The target was a CinA family protein from Acidimicrobiia, possibly a single domain of it. Its site comprised a β-strand and the helices and loops around it.

Target sequence: MGDGAPGDDDLAAAAGRIGAALGERGGALGVAESLTGGMVASVLSRAEGSSDWFAGGVVAYRRSVKHDVLGVPPGPVVTERAAMAMAEGVASLLGVDIGVGLTGAGGPDPQDGAPPGTVWMAVHHDGVTRSVVHNFDDDNPSVVCRRSCAAALDLVEETLGSG

The starting design was a 66-residue minibinder: MKITVEDYEHKERGFLAYKIIVYNDKDEVLATVIFLKDGEVNDYIPLGPGFPKYLDIIKEVFKKLQ

Co-folded model of the target and the binder:
């Protein structure tokens, strides 16, 4: 396989650490994703004990679902603003402590003017929303998707460790 | 295995949906997924864990409702 993308064991390990951290401090997590197609939610849902801390998510491929379900403002959706709105929107929708939002251009073509491999992410926790952008420098949708999933899990883990 | 379909309205956001629930033979919930009534199958709202194993059949149920 040797493509440099995170493997299933890497993703499962990250989800396991998130679950352990939430088990210690309490709280619940929801995810809003588009390019990853439900991969983040799926990885989290399979973690041991996830029924205690994983509330679910939103897979929003279409712009209209981002706007109508998550409250993303009109305009481009591969942006910092959109990712932050997705994180805040899913947290509100599901009534959870932590919301994570991901939106990006998986490739091979650009999306919303963003080159392939551009992924905006945000985490909302304790009324604070932080964002990050990744430029994975890859136009393979499968690789970008897996790297995005790993990066989102890292962002959650980082957020739980700082608080 | 039993699958039910309920009408669902999210009052704050105002969207109308189908709530599709999968049960085992003991009437315990295995998975829950929400789809917008006027939506497409690739846009979905999983509630809680369990959904990945049943997502394909749940999507087929949604397609038949359209």
């Amino acid at each position: 396989m040797g493509d440099g993308a995170p493997g299933d064991d890497d993703l499962a390990a990250a989800a396991g650490r998130i679950g352990a951290a939430l088990g210690e401090r309490g709280g619940a997590l929801g995810v809003a994703e588009s390019l990853t197609g439900g991969m983040v939610a799926s990885v989290l849902s399979r973690a041991e004990g996830s029924s205690d801390w994983f509330a679910g998510g939103v897979v929003a491929y279409r712009r209209s679902v981002k706007h109508d379900v998550l409250g993303v403002p009109p305009g481009p959706v591969v942006t910092e603003r959109a990712a932050m709105a997705m994180a805040e929107g899913v947290a509100s929708l599901l009534g959870v402590d932590i919301g994570v939002g991901l939106t990006g251009a998986g490739g091979p073509d650009p999306q919303d003017g963003a080159p392939p491999g551009t992924v905006w992410m945000a985490v909302h926790h304790d009324g604070v929303t932080r964002s990050v952008v990744h430029n994975f420098d890859d136009d393979n949708p499968s690789v970008v998707c897996r790297r995005s999933c790993a990066a989102a899990l890292d962002l959650v883990e980082e957020t739980l460790g700082s608080g | 295995m039993k699958i039910t379909v309920e009408d669902y309205e999210h009052k704050e956001r105002g969207f109308l949906a189908y709530k599709i629930i999968v049960y085992n033979d003991k009437d315990e919930v295995l998975a829950t997924v929400i789809f917008l009534k006027d939506g497409e199958v690739n846009d979905y709202i999983p509630l809680g864990p369990g959904f990945p194993k049943y997502l394909d059949i749940i999507k087929e149920v949604f397609k038949k409702l359209q």

The binder's fourth strand paired with the target's strand through backbone hydrogen bonds, from binder Y44 to target V59 and from binder P46 to target G57. At one end, binder D43 met the target's Y61–R62 loop. At the other, binder P49, F51 and P52 lay against the target's helical surface around S45.

All structures and binding effects described here were computed, not measured. Each variant was made from, and compared with, the best design so far, called the reference.

## Variant 1: F15L/P46K

F15L/P46K was predicted to weaken binding greatly. Binder F15, on the second strand, had packed against target V69 and L93, while P46 had rested on target G57. The variant could not be placed reliably on the target. A smaller hydrophobic group at 15 or a long, charged chain at 46 may have fitted poorly, and neither was kept.

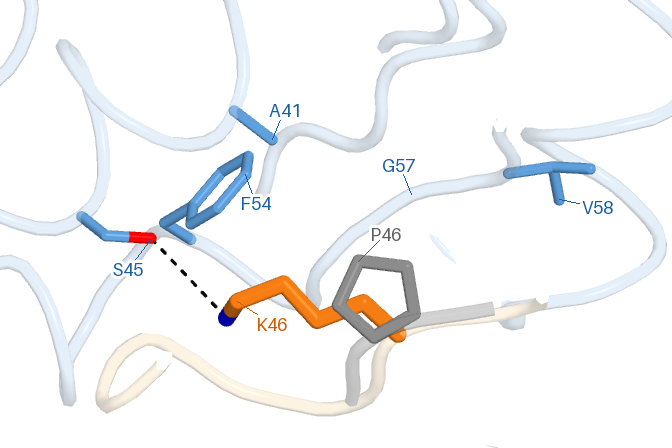
P46K near target A41, S45, F54, G57 and V58, with the old side chain gray, the new one orange and target residues blue. These views use one predicted model apiece and draw its polar contacts as dashes; the discussion ignores those that don't recur across predictions.

## Variant 2: H10M/G39W

With H10M/G39W, the design was expected to be a stronger binder. On the first strand, methionine touched target L93 as histidine had. Binder loop residue G39 had only grazed target R62, whereas tryptophan packed on target V65 and V69. Binder F15 traded target L93 for D68, and binder L36 lost target V69. More nonpolar contact from either new side chain could explain the gain. This became the reference.

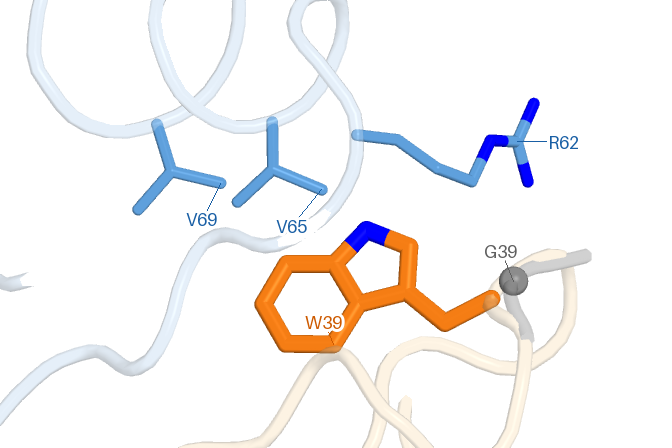
G39W with target R62, V65 and V69.

## Variant 3: W39G/P46V

W39G/P46V was predicted to strengthen binding and became the next reference. Restoring glycine removed the tryptophan's contacts, but binder L36 and I45 now packed on target V69. V46 kept the backbone bond to target G57 and packed on both G56 and G57. Valine favors β-strands and probably suited the flat surface these glycines offer. Elsewhere, binder R13 bonded to the backbone of target G89, and binder F15 left target D68.

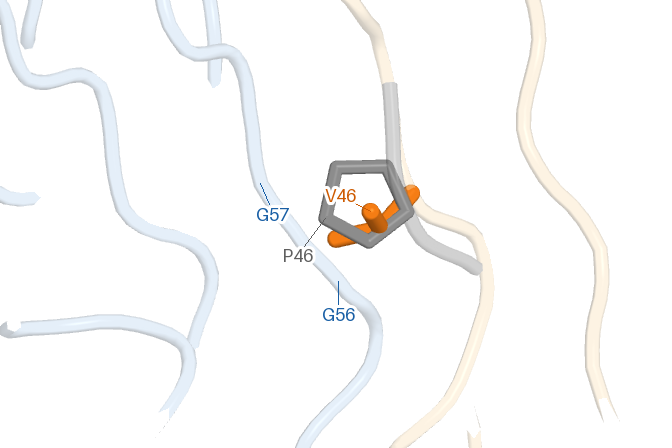
P46V with target G56 and G57.

## Variant 4: V46L/L47F

A much weaker binder was expected from V46L/L47F. Leucine at 46 preserved the backbone bond to target G57 but lost the packing on the glycines. Its strand neighbor, F47, packed on target L94, which L47 had only brushed. Leucine branches farther from the backbone than valine and may have covered the glycines poorly, though the aromatic ring could also have strained the fit. The reference stood.

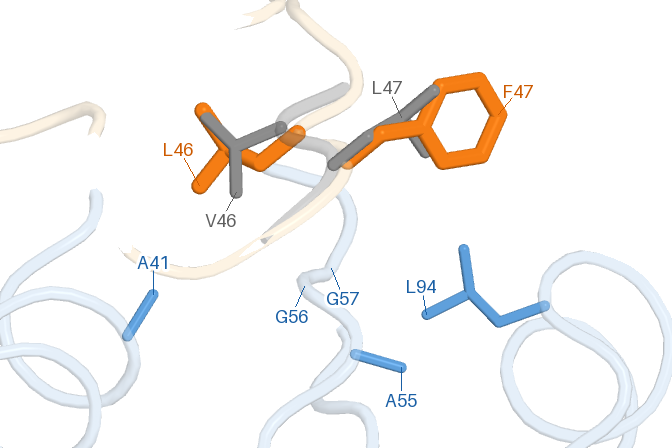
V46L/L47F with target A41, A55, G56, G57 and L94.

## Variant 5: D43N/I45L

Although conservative, D43N/I45L was predicted to weaken binding sharply and was dropped. Like aspartate, N43 bonded to the backbone of target Y61 and R62 and packed on them and V65. Binder L45 kept target V58 but exchanged V69 for L93. Losing a negative charge near the target's arginine, or a β-branched residue from the paired strand, might account for the decline.

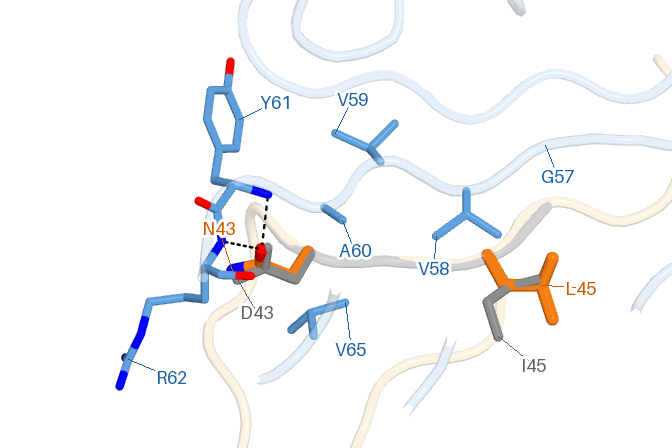
D43N/I45L with target G57, V58, V59, A60, Y61, R62 and V65.

## Variant 6: D43F/V46H

D43F/V46H was also expected to be a far weaker binder, and no dependable bound arrangement emerged. Phenylalanine cannot make aspartate's side-chain hydrogen bonds to the target loop, and histidine put a polar ring where valine had covered the target's glycines. Either could have disrupted the interface, so both were left behind.

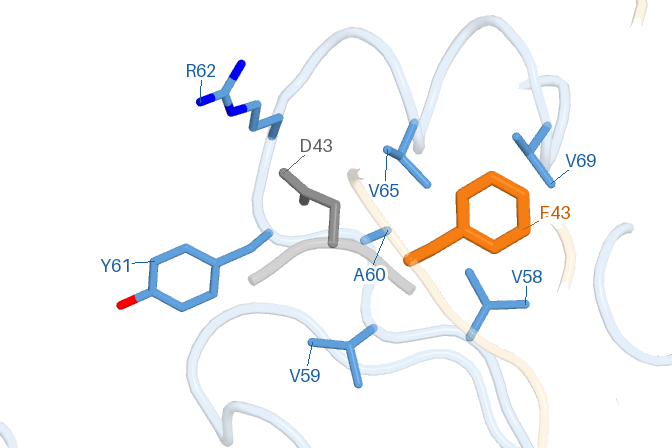
D43F with target V58, V59, A60, Y61, R62, V65 and V69.

## Variant 7: D43H/P52Q

The prediction for D43H/P52Q was much weaker binding. H43 retained the loop contacts and added target A60. In the binder's helix, Q52 hydrogen-bonded to target S42 but gave up proline's packing on target S42 and S45. Binder L36 gained target V65, while binder R13 lost target G89 and L93, and binder E40 lost target R62. The new contacts apparently did not offset these losses, and the reference stayed.

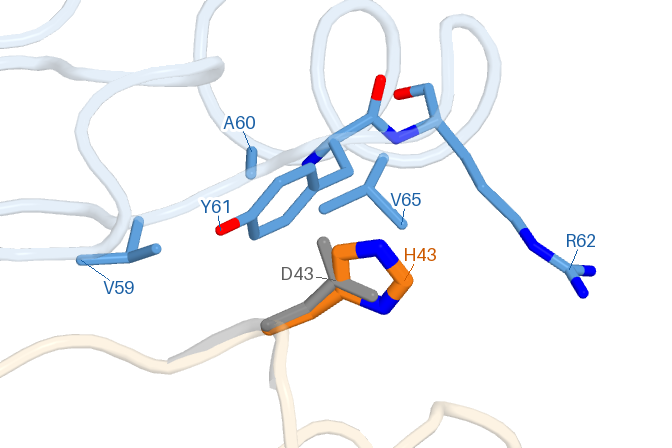
D43H with target V59, A60, Y61, R62 and V65.

## Variant 8: Y44V/G48M

Y44V/G48M was predicted to weaken binding severely, leaving no credible pose. Binder Y44 had paired with and packed on target V59, and G48, just past the strand, had made a backbone bond to target A55. Valine offers less packing surface than tyrosine, while methionine cannot readily adopt all of glycine's backbone shapes. Either may have unsettled the pairing, and the variant was discarded.

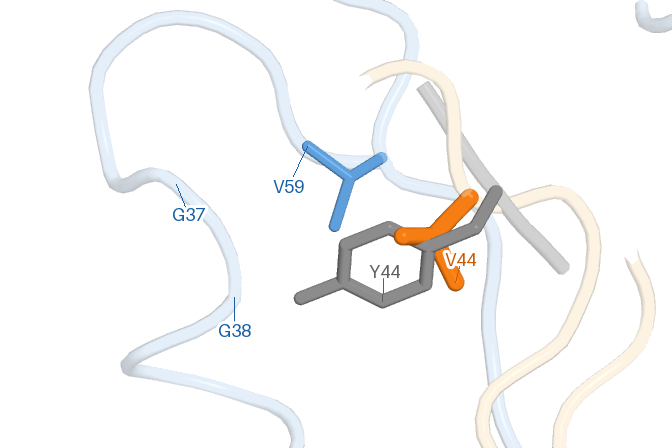
Y44V with target G37, G38 and V59.

## Variant 9: D38E/P49Y

D38E/P49Y was expected to be a weaker binder and was not retained. Binder loop position 38 made no lasting target contact as either acid. Y49 still packed on target S45 and S51, but lost proline's contact with target S50 and its backbone bond to S45. Proline's compact, rigid ring may have held this loop more snugly against the serines.

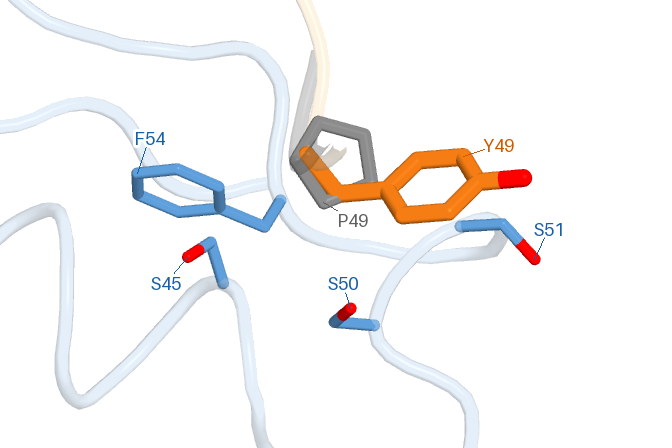
P49Y with target S45, S50, S51 and F54.

## Variant 10: D43W/V46S

A large weakening of binding was predicted for D43W/V46S, whose position on the target was uncertain. Tryptophan put a bulky ring where a small acid had bonded to the target's loop backbone, and serine offered less nonpolar surface than valine to target G56 and G57. The effects could not be separated, and the reference was unchanged.

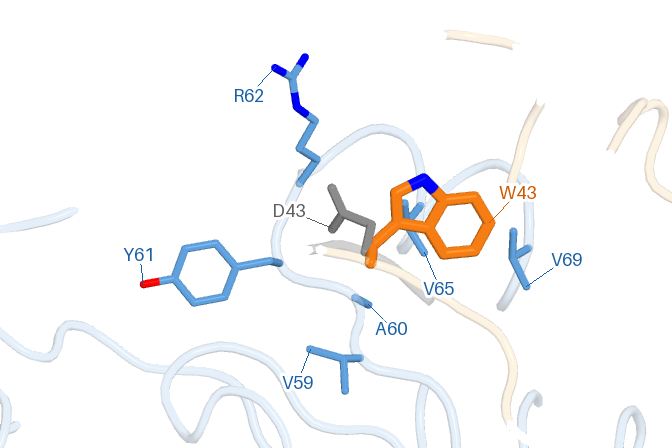
D43W with target V59, A60, Y61, R62, V65 and V69.

## Variant 11: M10N/N42K

M10N/N42K was expected to be a stronger binder. N10 scarcely reached target L93, on which methionine had packed. In the loop before the binder's fourth strand, K42 packed on target Y61 as asparagine had, and binder P52 gained target R46. Lysine's long aliphatic stem can lie well against an aromatic ring, but the contacts did not clearly explain the gain. Both changes entered the reference.

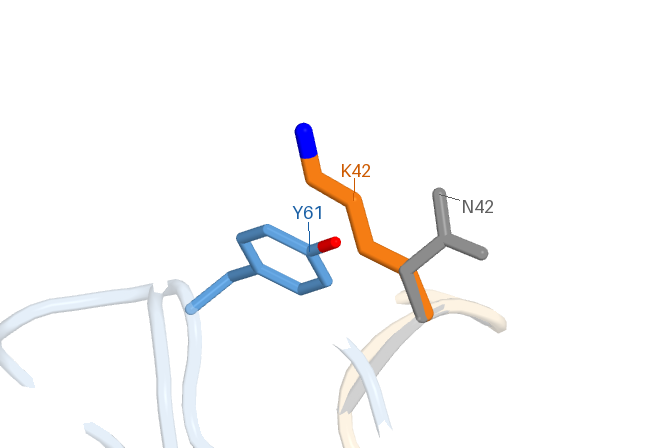
N42K with target Y61.

## Variant 12: E40K/D43S

E40K/D43S was predicted to weaken binding. Binder loop residue E40 had formed a salt bridge with target R62, whereas lysine merely packed there, placing like charges together. S43 kept the backbone hydrogen bonds and target V65 but no longer packed on target Y61 or R62. Removing both acids near the arginine was a plausible cause, and neither change was carried forward.

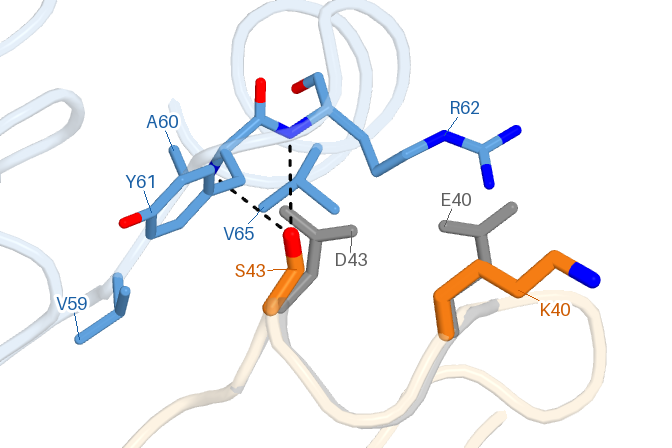
E40K/D43S with target V59, A60, Y61, R62 and V65.

## Variant 13: Y44N/G48A

Y44N/G48A gave what was expected to be a far weaker binder, with no trustworthy pose, and was set aside. Asparagine lacked tyrosine's broad ring for packing on target V59, and even alanine's methyl group may have restricted the binder's backbone beside target A55. As in variant 8, both positions changed together, so neither could be singled out.

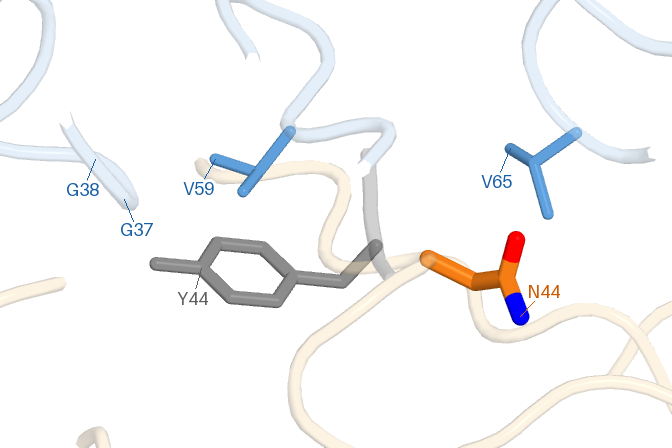
Y44N, with the variant laid onto the earlier design's pose, beside target G37, G38, V59 and V65.

## Variant 14: F15Y/L36A

Binding was predicted to weaken greatly with F15Y/L36A. Y15 still packed on target V69, but alanine on the binder's third strand lost leucine's contacts with target V65 and V69. Binder Y44 gained a bond to the backbone of target G37, while binder P52 lost target R46. Uncovering the valines seemed the likelier cause, though the added hydroxyl could have contributed. The reference remained.

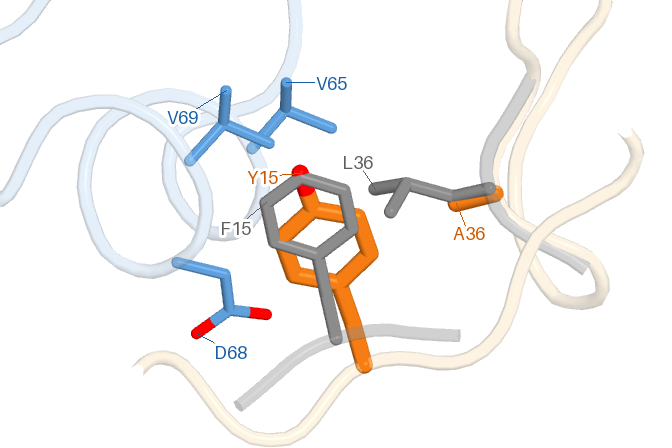
F15Y/L36A with target V65, D68 and V69.

## Variant 15: L36Q/D43N

The L36Q/D43N variant was expected to be a weaker binder and was passed over. Q36 kept target V69 but lost V65. N43 maintained the backbone hydrogen bonds and target V65 without packing on target Y61 or R62, and binder R13 lost its bond to target G89. A polar amide probably suited the valines less well than leucine, and the missing charge at 43 may also have mattered.

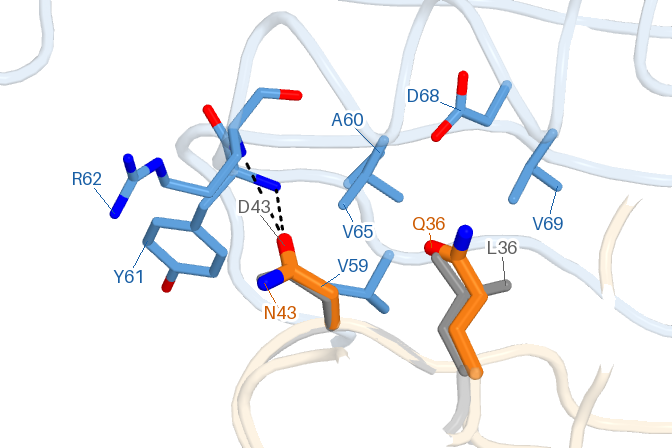
L36Q/D43N with target V59, A60, Y61, R62, V65, D68 and V69.

## Variant 16: D43S/G48Q

D43S/G48Q was predicted to weaken binding substantially and was not kept. S43 again held the backbone bonds but lost packing on target Y61 and R62. Q48 stayed bonded to target A55, adding a hydrogen bond to target S50 and packing on target F54, while binder P52 lost target R46. The decline exceeded that of variant 12, which shared D43S, suggesting that replacing glycine carried a cost despite the extra contacts.

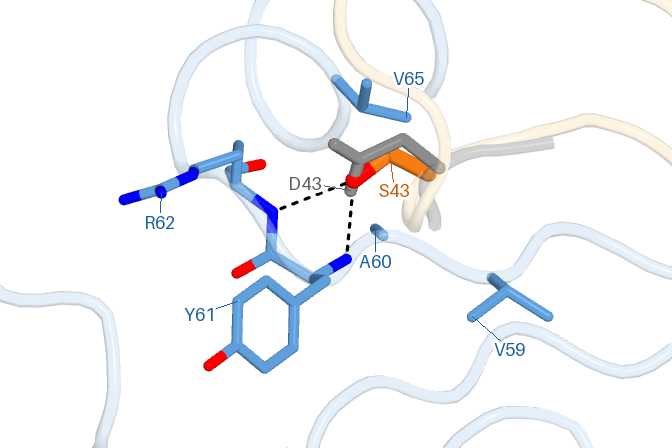
D43S with target V59, A60, Y61, R62 and V65.

## What the target wants from a binder

The best design was variant 11, which differed from the start by H10N/N42K/P46V. It was expected to be a much stronger binder than the starting design, and its interface was modelled with confidence.

Its sequence was: MKITVEDYENKERGFLAYKIIVYNDKDEVLATVIFLKDGEVKDYIVLGPGFPKYLDIIKEVFKKLQ

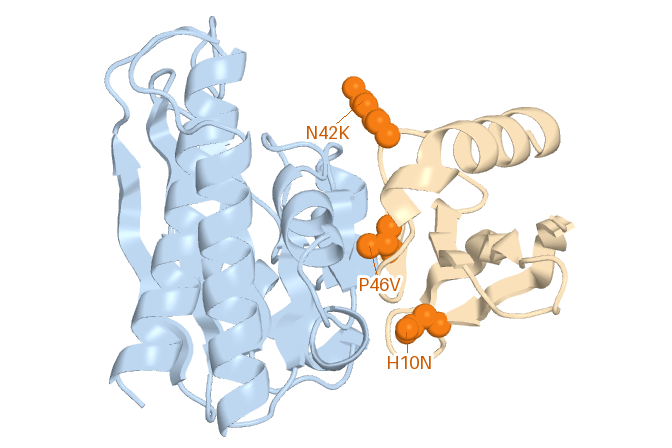
The whole final complex, with the target pale blue, the binder pale orange and side chains that differ from the start as orange spheres.

The predictions favored a binder strand paired with the target's A55–V59 stretch, with tyrosine at binder position 44, isoleucine at 45, compact valine at 46 over the target's glycines, and glycine at 48. They favored acids at binder 40 and 43 near target R62, with aspartate at 43 bonding to the loop backbone and lysine at 42 beside target Y61.

On the flanks, the preferred design used binder F15 and L36 to cover the hydrophobic patch at target V65 and V69, with binder R13 bonding to the backbone of target V69 and G89. Binder P49, F51 and P52 fitted against the serine-rich helical surface.

Because changes came in pairs, single-position preferences remained inferences. The predictions argued against bulky or neutral replacements at 43, a positive charge at 40, a smaller residue at 44, any side chain at 48, a small or polar residue at 36, and replacing the prolines at 49 and 52. Added contacts alone did not ensure stronger predicted binding.